# Designing a minibinder for the sarcosine oxidase gamma subunit

This site on the sarcosine oxidase gamma subunit from Pseudonocardiaceae mixes aromatic rings and a leucine with arginines and small polar groups. A binder must cover the greasy surface while compensating any polar group it separates from water. The structures and binding effects described here are computed, so they are plausible estimates rather than measurements.

Target sequence: MTVDAVEEPFRTQLTVRLREGQTLLGVDLPAPCTFTSGHGVDILWMGPDEYLVLAEPGRQAELEASLSGESAAVVDVSAQRNVVRLTGSHARDVLAHGCSIDLDPSVSPPGTCVQTLLARTGIVLMAREEGFTILVRQSFSDYFEAWLADASLEYVS

Starting 85-residue minibinder: GYFNLDTFVVLFFGGDAQAYLDELERRFPEAEDAQVLLDAMNYLDSAEFAALVDEDEVAASEDGAEQTFDVIERFLEERRRRYGQ

Modelled complex:
Amino acid sequence: MTVDAVEEPFRTQLTVRLREGQTLLGVDLPAPCTFTSGHGVDILWMGPDEYLVLAEPGRQAELEASLSGESAAVVDVSAQRNVVRLTGSHARDVLAHGCSIDLDPSVSPPGTCVQTLLARTGIVLMAREEGFTILVRQSFSDYFEAWLADASLEYVS
Amino acid sequence: GYFNLDTFVVLFFGGDAQAYLDELERRFPEAEDAQVLLDAMNYLDSAEFAALVDEDEVAASEDGAEQTFDVIERFLEERRRRYGQ
């Protein structure tokens, strides 16, 4: 597959503000500009004391309950961003047309998680072992989808 | 809820992100620069911004969009002083 973009609708997303601790939901807290994974969740570093928990659809209530009673402020933000998985041999080339950061694995290895611009759209970009996960704010999703489709045509043969 | 970039685009641009981007750049040409644009977007999602702009008041006001752009303008003026010396 040269480029494959798949929307992942209804992904569970929780913002967690946490001043102390080394784990969340049994998963190690990520270092700045990274994400960690385990027990069916990704935990994204969003800033000092701020994390985003990304999980399969329908897990909002379960995960909020699991975080209840922690010294953490938890907010369901699942409607704030749409999730797109981008894979294929030219996925990096497509992103490079609109992204100012270096996407080479030597600079942005798997586990990298950054807030950046892609084609005038603010995104959260996660580098995975294969491809990328992109979180794009809801109000920019149609604009982003159109851009991505157009940029992808250049690499389809 | 929480007034932010998404709420602003929905309320005053009908959810048309391109229209918002074009208007922002028209008002503030420096937003053509990627880092300026990113900083402005992040500011609109910040608690600092949310403390200055009340969603219900802005949505009910004839001047709501202009009030919001005035707050953005002040942020960009401060940014210019810091980085644009």
């Amino acid at each position: 597959m040269t480029v494959d973009a798949v929307e992942e609708p209804f992904r569970t997303q929780l913002t967690v503000r946490l001043r102390e601790g080394q784990t969340l939901l049994g998963v190690d807290l990520p270092a700045p500009c990274t994400f960690t994974s385990g027990h069916g969740v990704d935990i994204l570093w969003m800033g000092p004391d701020e994390y985003l928990v990304l999980a399969e659809p329908g897990r909002q209530a379960e995960l909020e309950a699991s975080l209840s009673g922690e010294s953490a402020a938890v907010v369901d933000v699942s409607a704030q961003r749409n999730v797109v998985r981008l894979t294929g041999s030219h996925a990096r080339d497509v992103l490079a047309h609109g992204c100012s950061i270096d996407l080479d694995p030597s600079v942005s290895p798997p586990g990298t998680c950054v807030q950046t611009l892609l084609a005038r759209t603010g995104i959260v970009l996660m580098a995975r072992e294969e491809g990328f996960t992109i979180l794009v704010r809801q109000s920019f999703s149609d604009y982003f989808e159109a851009w991505l489709a157009d940029a992808s045509l250049e690499y389809v043969s | 809820g929480y007034f932010n970039l998404d709420t602003f685009v929905v309320l005053f641009f009908g959810g048309d992100a391109q229209a918002y981007l074009d208007e922002l750049e028209r008002r503030f040409p420096e937003a053509e620069d990627a880092q300026v644009l990113l900083d402005a977007m992040n500011y609109l999602d910040s608690a600092e911004f949310a403390a200055l702009v009340d969603e219900d008041e802005v949505a009910a006001s004839e001047d709501g969009a202009e009030q919001t752009f005035d707050v953005i303008e002040r942020f960009l003026e401060e940014r210019r002083r810091r980085y644009g010396q």

Target residues are always labelled as such, and all others belong to the binder. Each step is compared with the current lead, initially the starting design, and its substitutions carry forward only if it takes over that role.

Step 1. Q18F+L21E alters helix 2, where Q18 touches target Y143 and L21 lies against target R120, F140 and Y143. The predicted consequence for complex formation is a loss. No reliable binding arrangement emerges. Charge beside the aromatic rings may be costly, but either substitution could be responsible.

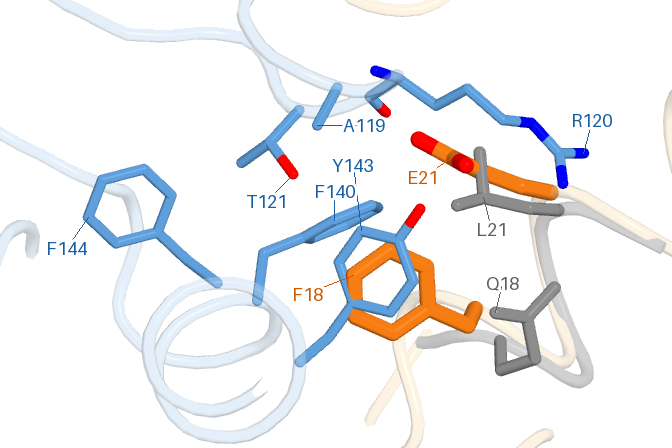
Q18F+L21E overlaid on the earlier pose near target R120, F140 and Y143, with old side chains gray, new ones orange and target residues blue. The close-ups each come from a single predicted structure, whose polar contacts are dashed; the text follows the consensus of the predictions, so the two can differ.

Step 2. M41K replaces a helix 3 methionine resting on target T121 and F140. Computed for M41K: much weaker binding. The binder's placement becomes uncertain. Lysine plausibly suffers from bringing positive charge near target R120 and R137.

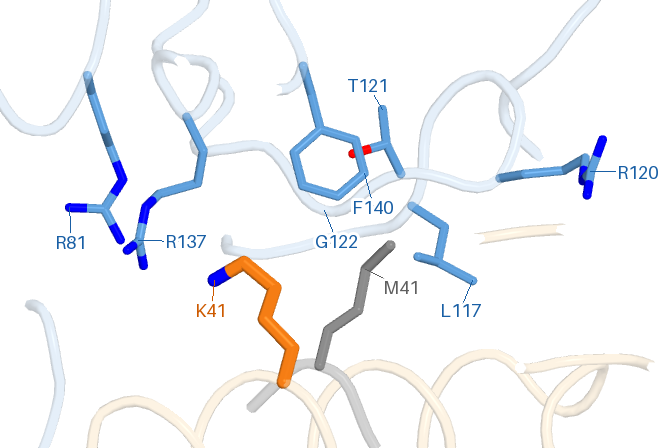
M41K amid target R120, T121, R137 and F140.

Step 3. A17K+Y20W changes two helix 2 residues touching target F140, with A17 also meeting target Y143. With both built in, the target is expected to find the binder a far looser partner. The new contacts cannot be assigned confidently, though either larger side chain might crowd the rings.

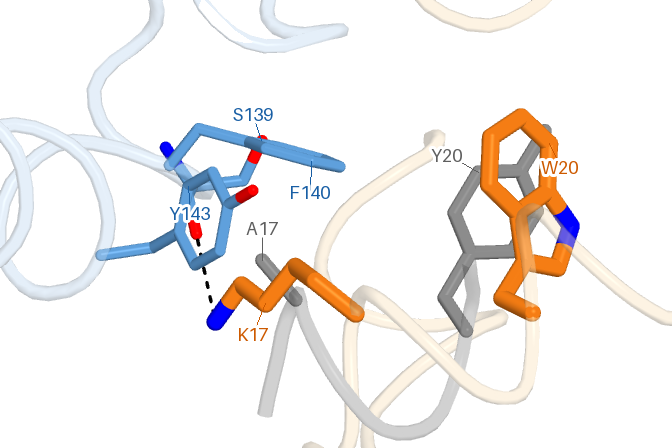
A17K+Y20W beside target S139, F140 and Y143.

Step 4. L21W enlarges the leucine nestled among target R120, F140 and Y143. Its modelled effect on association is a large loss. No convincing pose is found. Tryptophan is also hydrophobic, so shape probably matters here as well as greasiness.

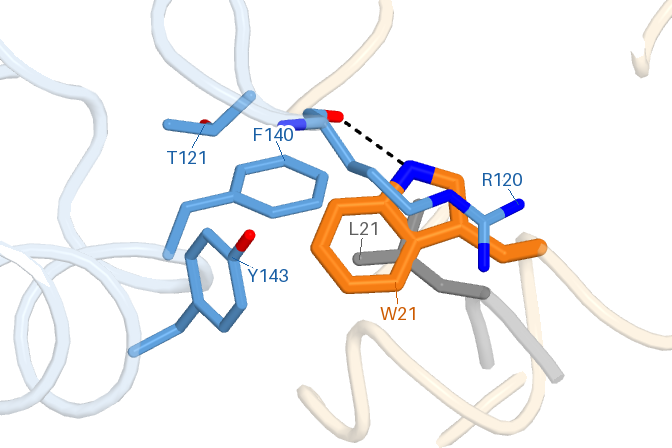
L21W near target R120, F140 and Y143.

Step 5. A34P+T68V changes a helix 3 alanine that grazes target L117 and a helix 6 threonine with no lasting target contact. The pair computes as binding more tightly and becomes the current lead. P34 still only grazes target L117, which M41 now touches, while L21 loses its backbone hydrogen bond to target R120. These shifts neither clearly explain the gain nor single out a substitution.

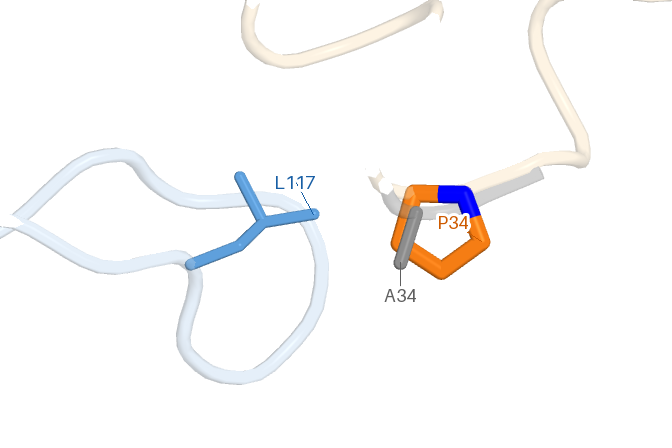
A34P beside target L117.

Step 6. L5A shortens a helix 1 leucine lying against target R137 and F140. Carrying L5A, the binder is predicted to be a much looser partner. Alanine only brushes target R137, and M41 leaves target L117, although V9 reaches target F140. Leucine's nonpolar bulk likely fills space that alanine cannot.

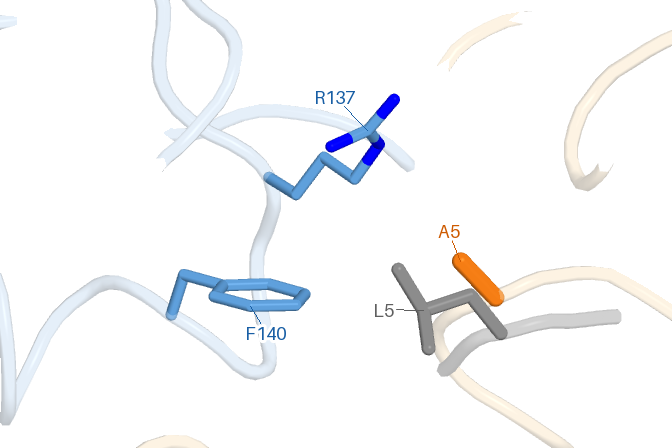
L5A beside target R137 and F140.

Step 7. G1S+M41Q changes the first residue, which has no steady target contact, and the methionine now touching target L117 and F140. The predicted consequence for the complex is a gain, making this the current lead. S1 remains uninvolved, whereas Q41 touches target T121 and hydrogen-bonds to target R137 and the backbone of target R120 and G122. L21 also regains its backbone bond. The neutral amide probably satisfies polar groups that methionine merely covers.

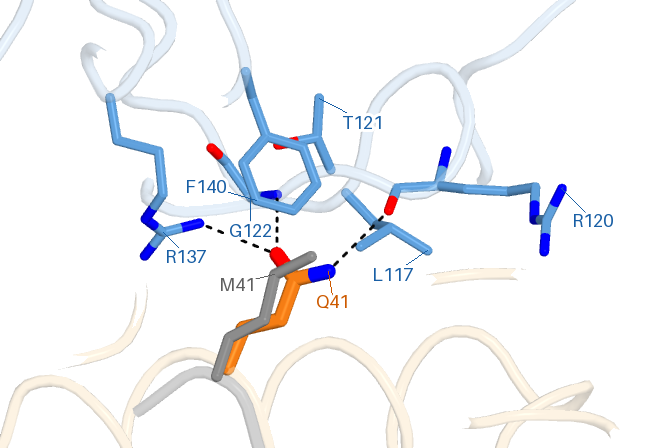
M41Q amid target R120, T121, G122 and R137.

Step 8. P34V+D45M replaces the proline now resting on target L117 and a helix 3 aspartate salt-bridged to target R137. Computed for this pair: far weaker binding. Both new residues touch the same partners, but the bridge disappears and L5 loses target R137. The missing charge pair is a likely cause, though valine may contribute.

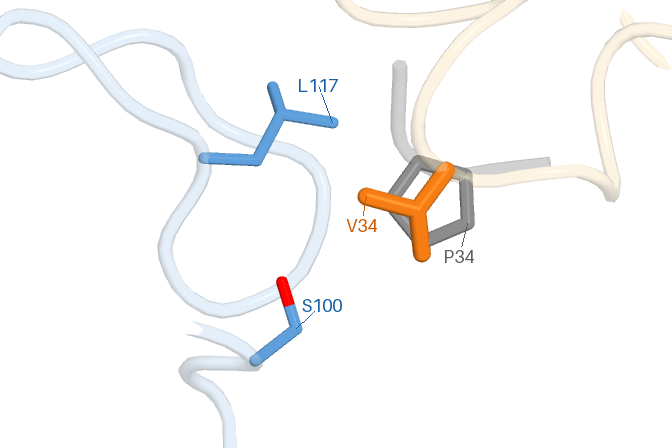
P34V near target S100 and L117.

Step 9. L21K puts a positive charge where leucine meets target R120, F140 and Y143. With lysine installed, the target is expected to hold the binder much more loosely. No dependable pose results. Repulsion from the arginine and poorer hydrophobic packing are both plausible.

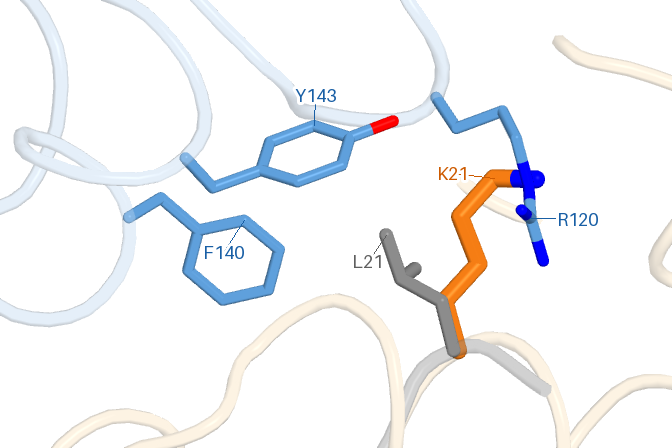
L21K overlaid on the earlier pose beside target R120, F140 and Y143.

Step 10. L37F exchanges a helix 3 leucine touching target L117 and R120. The modelled result for complex formation is a loss. Phenylalanine keeps both partners, but D6 loses its packing and a hydrogen bond at target S139, and V9 shifts from there to target F140. The ring may nudge helix 1 out of place indirectly.

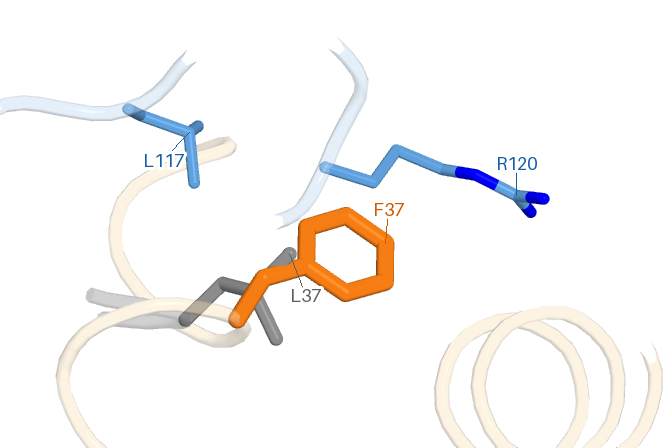
L37F beside target L117 and R120.

Step 11. E25Y+Q41N changes a helix 2 glutamate salt-bridged to target R120 and the glutamine bonded to target R120, G122 and R137. Computed binding is much weaker. Y25 merely skims the arginine, and N41 has no lasting contact. Asparagine, one carbon shorter, probably cannot reach, although the lost bridge may matter too.

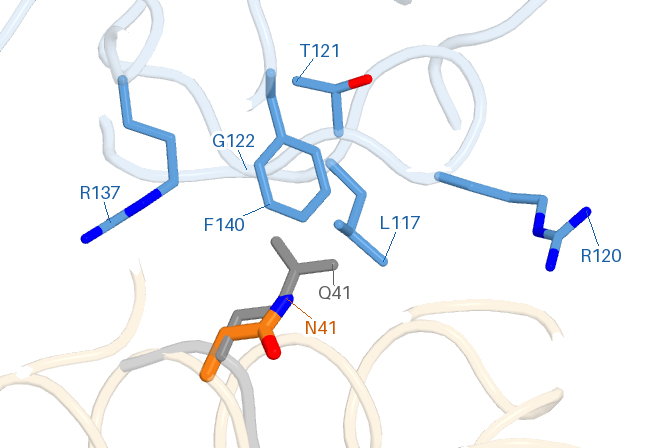
Q41N amid target R120, G122 and R137.

Step 12. Y20F removes the hydroxyl from a helix 2 ring lying against target F140. With this substitution, the binder is predicted to be a tighter partner, and it becomes the current lead. F20 keeps the contact, and N42 gains a hydrogen bond to target R137. A ring without a hydroxyl may be cheaper to bury.

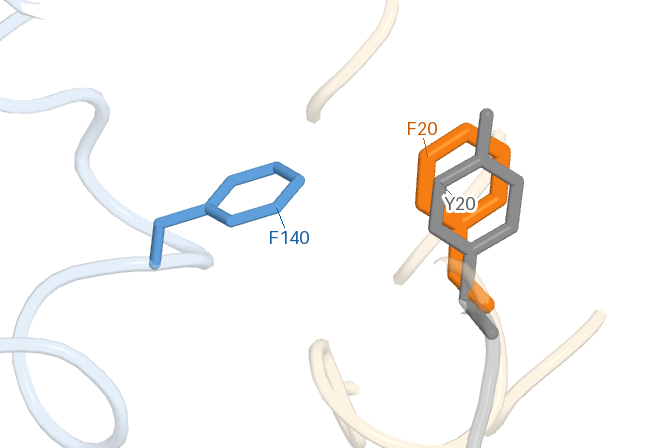
Y20F beside target F140.

Step 13. D22M+L37I replaces a helix 2 aspartate salt-bridged to target R120 and the leucine touching target L117 and R120. The expected effect on the complex is a large loss. M22 makes no steady contact, and I37 retains only target L117. Both release the arginine, which likely accounts for the decline.

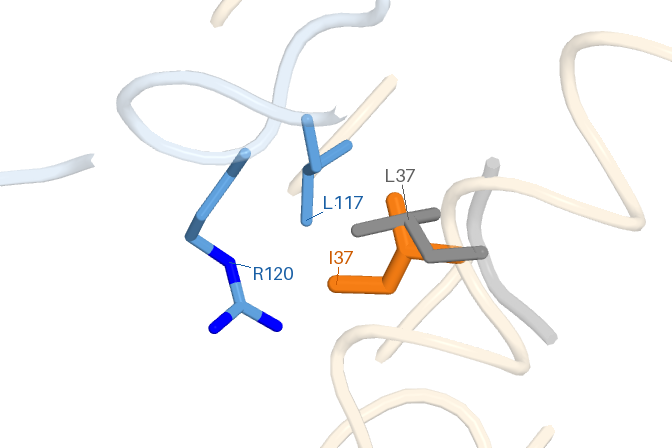
L37I beside target L117 and R120.

Step 14. D22Q+E25Y neutralizes both acids paired with target R120. Computed for these substitutions: weaker binding. Q22 disengages, Y25 lies against the arginine and hydrogen-bonds to it, and D45 adds packing against target R137. These contacts apparently cannot replace the charge attraction.

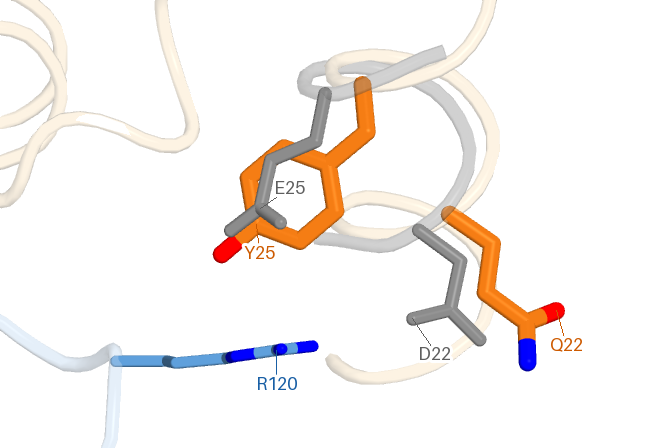
D22Q+E25Y around target R120.

Step 15. Q41M reverts the glutamine bonded to target R120, G122 and R137. With methionine restored, the binder is modelled as a far looser partner. M41 touches only target F140. This isolates position 41, suggesting that glutamine's hydrogen bonds drive the gain in step 7.

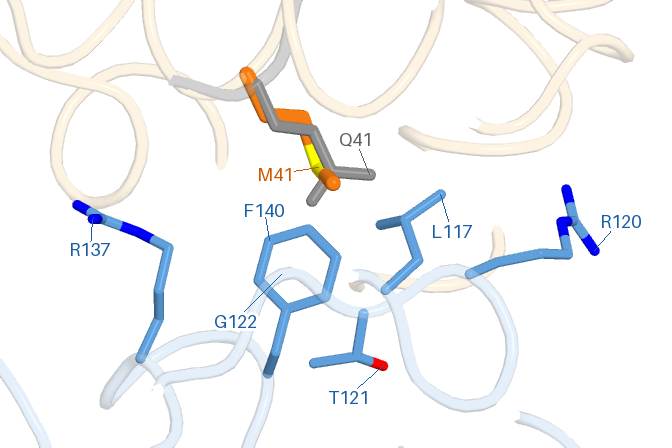
Q41M amid target R120, G122, R137 and F140.

Step 16. D6Y+L21Y changes a helix 1 aspartate hydrogen-bonded to target S139 and the leucine against target R120, F140 and Y143. The predicted consequence for association is a loss. Y6 touches target S139 and F140 without hydrogen bonds, while Y21 trades the aromatic rings for target T121. F20 also loses target F140. Disrupted packing may outweigh new hydrogen bonds from Y21 and Q18.

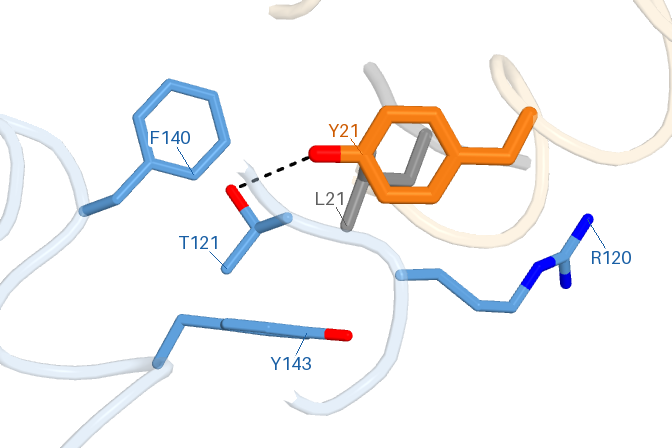
L21Y near target R120, T121, F140 and Y143.

Step 17. N4H+L5F alters a loop asparagine brushing target Q80 and the leucine against target R137 and F140. The calculation gives much weaker binding. H4 loses contact, while F5 keeps both partners. The contacts do not explain so large a drop.

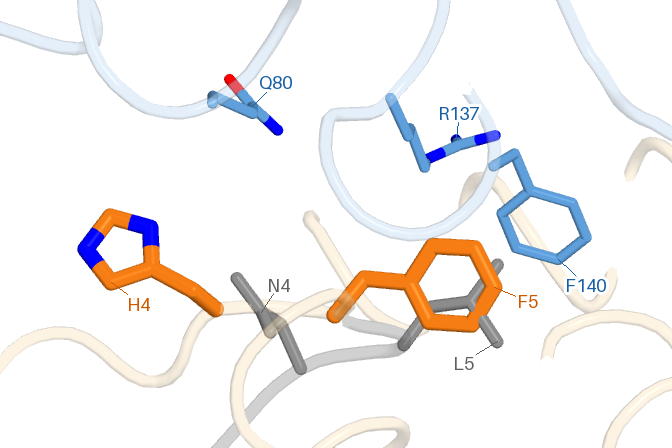
N4H+L5F near target Q80, R137 and F140.

Step 18. D6N+Q41F replaces the aspartate bonded to target S139 and the glutamine bonded to target R120, G122 and R137. Given both, the target is expected to find the binder a looser partner. N6 keeps its bonds, and both it and D45 gain bonds to target Q80. F41 covers target L117, T121, G122 and F140, but this packing probably fails to repay glutamine's lost hydrogen bonds.

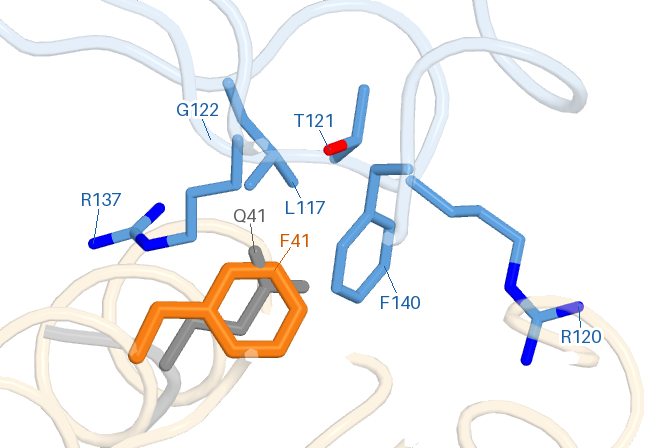
Q41F amid target L117, T121, G122 and F140.

The best design overall comes from step 12 and carries G1S+Y20F+A34P+M41Q+T68V. It is predicted to bind far better than the start, through a confidently modelled interface.

Final sequence: SYFNLDTFVVLFFGGDAQAFLDELERRFPEAEDPQVLLDAQNYLDSAEFAALVDEDEVAASEDGAEQVFDVIERFLEERRRRYGQ

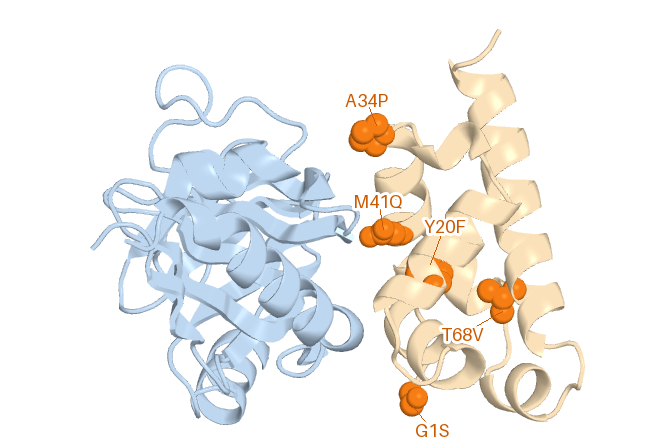
The final complex, with the target pale blue, the binder pale orange and side chains that differ from the start as orange spheres.

The predictions favor a closely fitted nonpolar surface. L5, V9, A17, F20 and L21 surround target F140, with A17, Q18 and L21 meeting target Y143, while L37 and L38 cover target L117. Phenylalanine is preferred to tyrosine at position 20, and leucine to the alternatives tried at 5, 21 and 37.

Around that surface, they favor matched polar partners: acids at 22 and 25 for target R120, an acid at 45 alongside N42 for target R137, and hydrogen bonding from position 6 to target S139. The evidence for these acids comes from paired substitutions, so it is less direct than that for glutamine at 41, whose neutral amide reaches the target backbone.

The changes they disfavor are charge or aromatic bulk at 21, shrinking 5, enlarging 37, removing the salt bridges, and replacing Q41 with a shorter, positive or nonpolar side chain.